# Nanobody variants against a recombinase zinc beta ribbon domain-containing protein

The target is a recombinase zinc beta ribbon domain-containing protein from Micromonosporaceae, possibly one domain of it.

Target sequence: MTTGMDVSASRGEAVTMDFPIVKRATPGRYLLRGLLSCGPCDELVIPSFSSSGRRYYGCPRRQCPRPWIPAEQTEQAVWAHVAATYAEATRDVPQDQRQALLAAVLARVSIGVRVADLHYQWR

Starting nanobody, numbered sequentially along the chain: EVQLVESGGGLVQPGGSLTLSCAASGFTSSLLLMAWYRQAPGKKRELVAFISSGGSTSYMDSVKGRFTISRDNAKNSVYLQMNSLRAEDTAVYYCAALLRGSPKASWGQGTLVTVSS

Here is the predicted structure of the unmutated complex.
């Protein structure tokens, strides 16, 4: 790409060619689909991926200023937290069964401005 | 305190069918999930299928399309319909339940399924 070198980038902002492409995300690859919400907006976030193939979640609220939510980092944090709470039930659960287990024990996970700001609503 | 009572195991020929049943009682908090595990001789116990209180299901890959888990909330029971059985399905099958706030699952005594010609 390139190109463009966007005029805004030349003003000291980092140029990025990596942005979410919501319609092309494969929902099955997103552990927190249907569970993760943007805390400030109270909206379920949407699976997305960047032009480079990195997975993200994005708030669908048009005026939401929050940055993209890194999917892998957030998914690891949520799984680890649930695994600490339900250690026996989560032990040896294959990757392809994890989403269903999360949905069985969580009603929602709300994320604040930072990835570490996770708030769990248990069933 | 929680009791899980399994039934339906037995001897069956390859290609045959069995239905396992498990009834839960004695629980004092929400029953979030019921599951079937199995353990073959000399092997680690493995999760076969589970069903949430809302009815969502999950299966291990080797049983997809052959096994169906279901539940009857009025009877607090879970069932495992096993079709197209193979010798590799031979195992003791255990019912398990996960209650809200409990890190340990509750387990039944197991029921033996033998698939042999």

All structures and outcomes here are computed predictions, and none has been confirmed by experiment.

1. The swap R100D, in the binder's CDR3, scores far below the starting design. R100 lies against target R123 and hydrogen bonds to its backbone, whereas the aspartate variant has no reliable placement on the target. A short, acidic side chain cannot donate that bond, although the new charge may matter more than the lost contact. The start remains the working design.

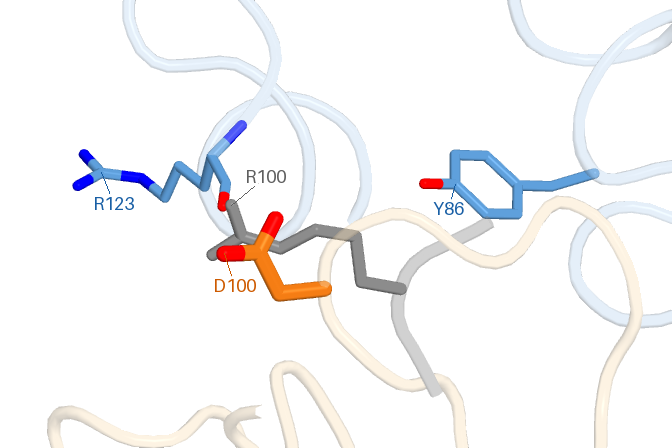
R100D near target Y86 and R123, with the old side chain in gray, the new one in orange and target residues in blue. Each close-up shows one of several predicted models, with close polar atoms joined by dashes; the text goes by what most predictions agree on, which may be fewer bonds.

2. Pairing L33Y in CDR1 with L99G in CDR3 puts the variant far below the working design. The leucines only graze target A104 and Y86, respectively, and the new complex is too uncertain to read. Tyrosine may crowd the interface, or glycine may loosen the loop, but neither swap is isolated.

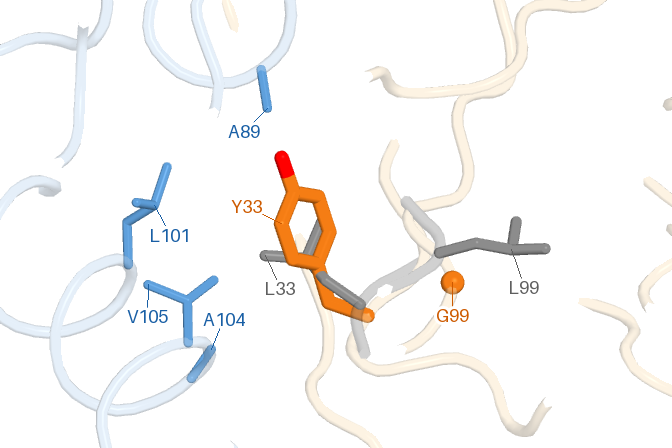
L33Y and L99G with target A89, L101, A104 and V105.

3. P103Y, in CDR3, scores below the working design. The proline shares a main-chain hydrogen bond with target E88, and the tyrosine variant yields no dependable contacts. A large aromatic side chain may disturb the loop shape that supports this bond.

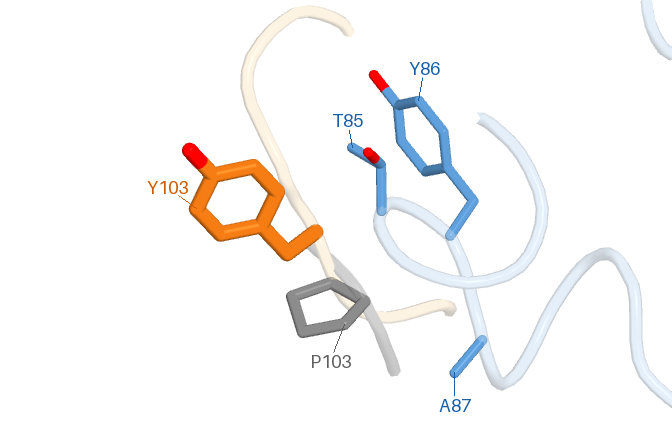
P103Y beside target T85, Y86 and A87.

4. With P103E at the same position, the variant also scores below the working design. Its placement is uncertain, so the fate of the bond to target E88 is unknown. Repulsion between the glutamates is plausible, although the tyrosine result suggests that size could also matter.

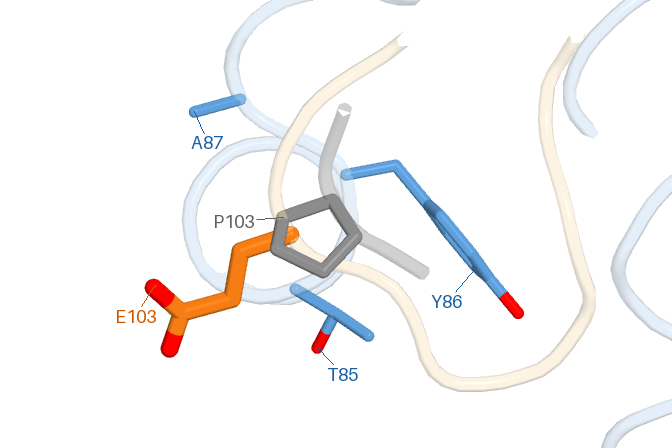
P103E beside target T85, Y86 and A87.

5. S52L in CDR2 and L99A in CDR3 together score below the working design. Beforehand, S52 rests on target A104 and L99 brushes target Y86; afterwards, no trustworthy arrangement emerges. Leucine may be too large so close to the target helix, but shortening binder residue 99 could equally be responsible.

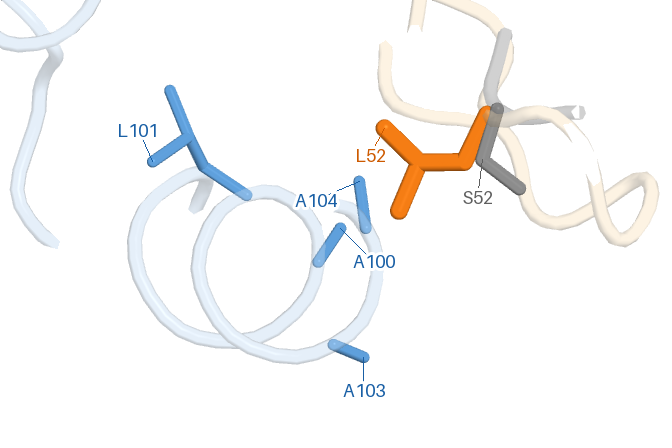
S52L, laid onto the earlier design's pose, with target A100, L101, A103 and A104.

6. The CDR2 swap S58Y scores below the working design, which is still the starting sequence. Serine hydrogen bonds to Q97 on a target helix, and the tyrosine variant cannot be placed with confidence. Both side chains carry a hydroxyl, but the ring probably needs more room than this site offers.

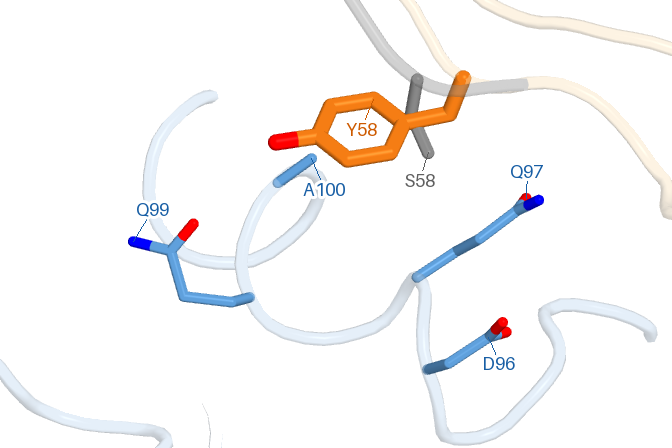
S58Y with target D96, Q97, Q99 and A100.

7. A variant carrying L31I in CDR1 and R100P in CDR3 scores above the working design and replaces it. Binder residue 31 makes no consistent target contact in either form. Proline gives up the arginine's hydrogen bond and packing with target R123 and only skims target Y86, so the contacts do not explain the gain. It may steady the loop, but the credit belongs to the pair.

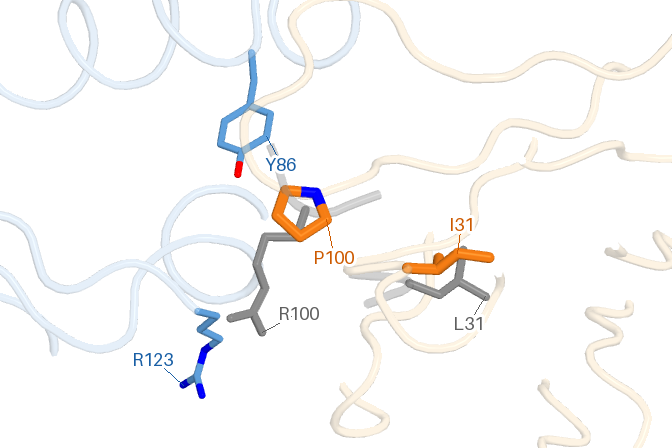
R100P and L31I with target Y86 and R123.

8. L33N, in CDR1, scores far below the new working design. The leucine lightly touches target L101 and A104, while the asparagine variant has no well-defined position. A polar amide probably suits this nonpolar patch poorly, and the leucine may also support the binder's own loops.

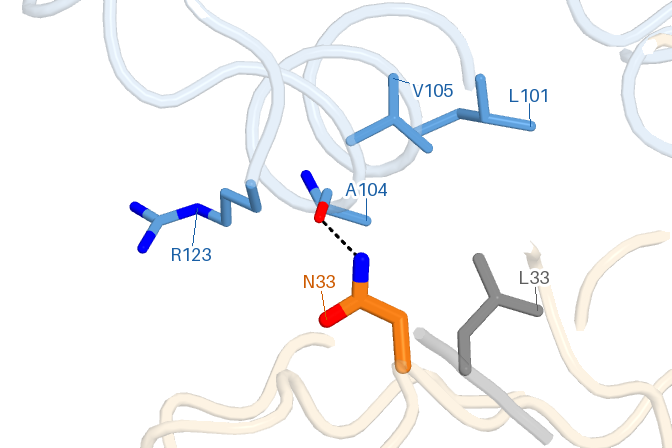
L33N with target L101, A104, V105 and R123.

9. Combining F50Y in CDR2 with A105R in CDR3 drops the variant far below the working design. F50 sits against target A100 and L101, and the backbone of binder A105 hydrogen bonds to target E88. The variant's contacts are unreliable, and this comparison alone cannot separate the added hydroxyl from the long, charged arginine.

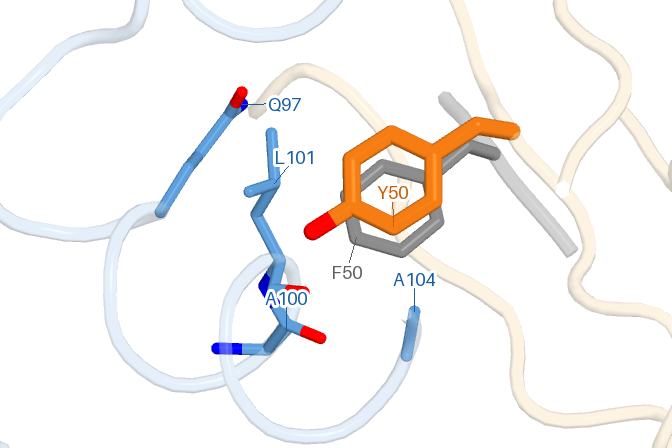
F50Y with target Q97, A100, L101 and A104.

10. On its own, F50Y scores far below the working design. The phenylalanine's fit against target A100 and L101 again gives way to an uncertain complex, possibly because the hydroxyl would be buried without a partner. This swap is enough to account for the previous large drop, leaving the effect of A105R unknown.

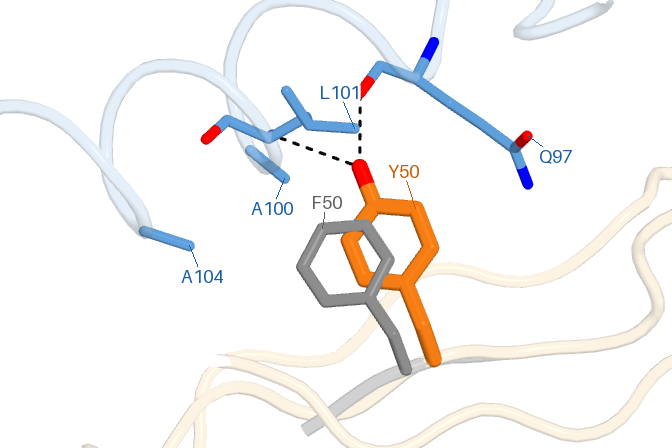
F50Y beside target Q97, A100, L101 and A104.

11. L32F in CDR1, made with A105G in CDR3, scores far below the working design. L32 nestles against target Y86 and R123, and A105 bonds through its backbone to target E88, but the variant gives no firm contacts for comparison. The rigid ring may fit badly, glycine may make the backbone too mobile, or both.

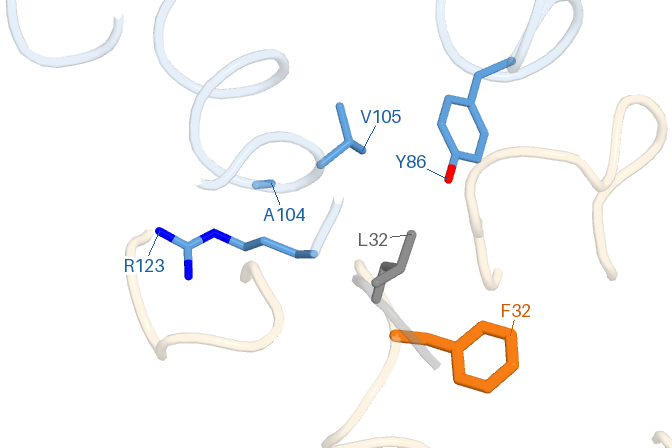
L32F, laid onto the earlier design's pose, with target Y86, A104, V105 and R123.

12. S58A, in CDR2, scores above the working design and is carried forward. Alanine trades the hydrogen bond to target Q97 for packing against the same residue. Elsewhere, binder K64 gains a salt bridge to target D96, while binder L47 loses contact with target Q97. Taken with S58Y, this suggests that small size matters more here than a hydroxyl.

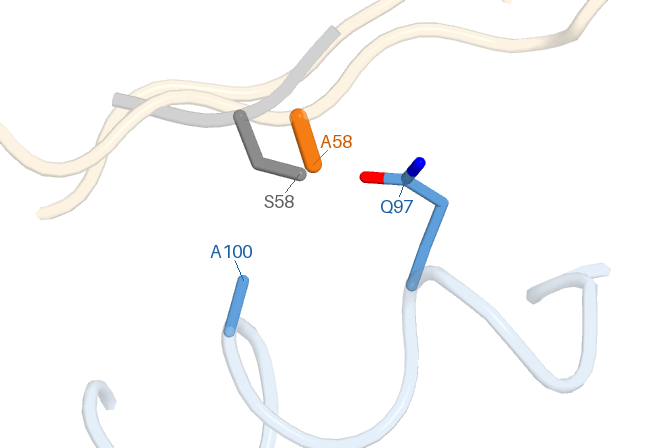
S58A with target Q97 and A100.

13. The CDR1 variant L32M lands far below the working design. Methionine keeps the contacts with target Y86 and R123 and also reaches target V105, but binder framework residue L47 loses its packing against target V93. The longer, unbranched side chain may shift how the binder sits, so an added local contact need not help the whole interface.

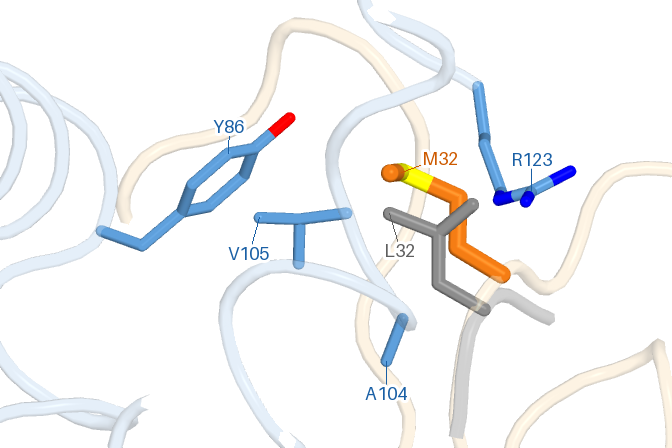
L32M with target Y86, A104, V105 and R123.

14. With A105L in CDR3, the variant scores far above the working design and takes its place. The backbone hydrogen bond to target E88 persists, and the leucine side chain now lies against target E88 and A89. The likely benefit is extra nonpolar packing at a position already held by its main chain.

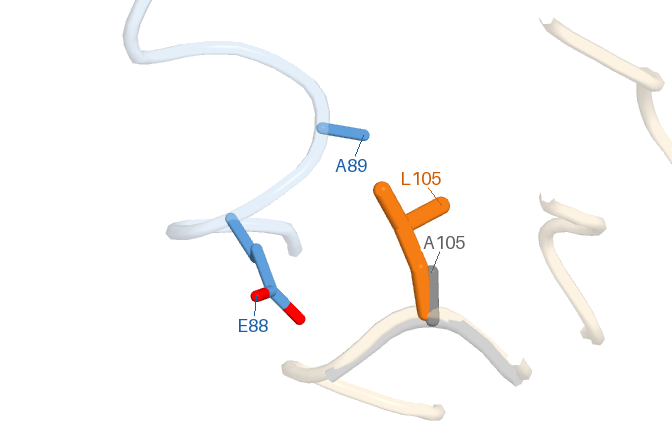
A105L with target E88 and A89.

15. P103S and K104L, neighbors in CDR3, together score about level with the working design and are not kept. Serine preserves the main-chain hydrogen bond with target E88, and binder residue 104 only grazes that glutamate as either lysine or leucine. The bond therefore does not seem to require proline, although opposing effects of the two swaps could cancel.

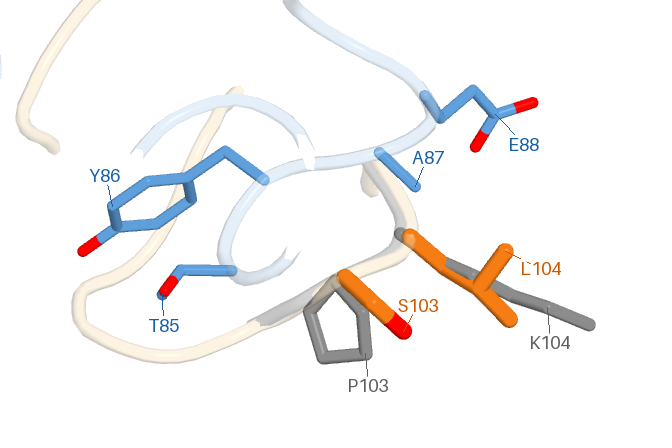
P103S and K104L with target T85, Y86, A87 and E88.

16. P100R and L105A, which restore two starting CDR3 residues, score below the working design. Arginine regains its contacts with target R123, while alanine keeps the backbone bond to target E88 but loses the leucine's packing. Binder L98 also comes away from target A89, and binder G101 and P103 lose their backbone hydrogen bonds to target Y86 and E88, respectively. The pair appears to unsettle much of the loop.

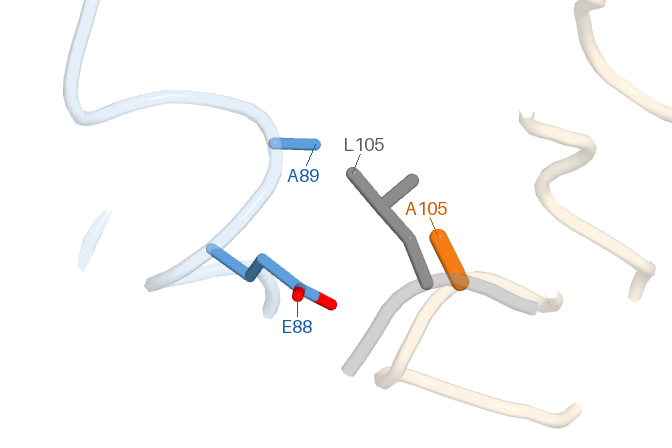
L105A with target E88 and A89.

17. F50M in CDR2 plus L98M in CDR3 scores far below the working design, which stays unchanged. Binder residue 50 keeps target L101 but exchanges target A100 for V93, and binder residue 98 keeps target Y86 but exchanges target A89 for V105. Both remain hydrophobic, so shape probably matters, though the loss cannot be assigned to either swap.

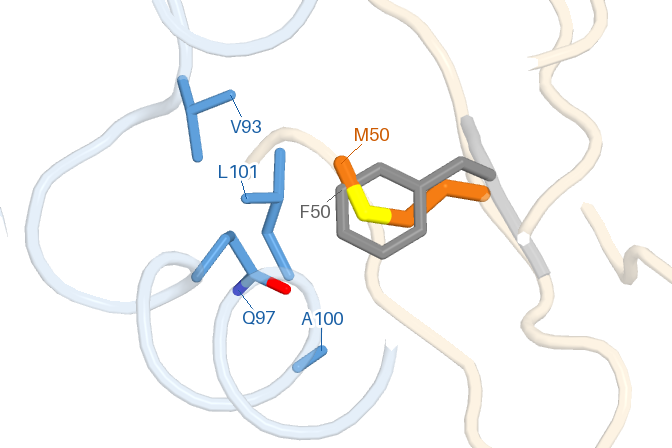
F50M with target V93, Q97, A100 and L101.

The best design overall is variant 14, which carries L31I, S58A, R100P and A105L. It scores far above the start, and its interface is predicted with confidence.

Final sequence: EVQLVESGGGLVQPGGSLTLSCAASGFTSSILLMAWYRQAPGKKRELVAFISSGGSTAYMDSVKGRFTISRDNAKNSVYLQMNSLRAEDTAVYYCAALLPGSPKLSWGQGTLVTVSS

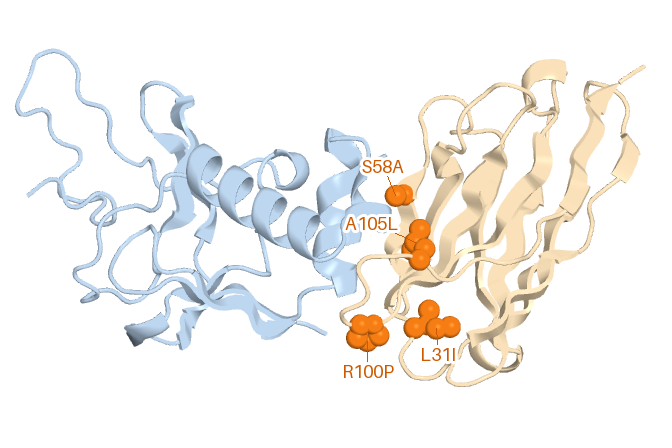
The whole final complex, with the target in pale blue, the binder in pale orange and side chains that differ from the start as orange spheres.

The predictions favor a binder that covers the target's helical A100, L101 and A104 with closely fitting side chains: phenylalanine at binder position 50, leucine at 33 and probably a small residue at 52. They also favor leucine at 32 against target Y86 and R123, and alanine at 58 against target Q97. In the binder's framework, L47 and M60 cover target D92 to P94, while binder K64 pairs with target D96.

In CDR3, the favored design makes backbone hydrogen bonds from positions 101, 103 and 105 to target Y86 and E88, with leucines at 98 and 105 against target A89. Leucine at 105 gives the clearest single gain, whereas proline at 100 is supported only together with isoleucine at 31. The predictions argue against tyrosine at binder positions 50, 58 or 103, aspartate at 100, glutamate at 103, asparagine at 33 and methionine at 32.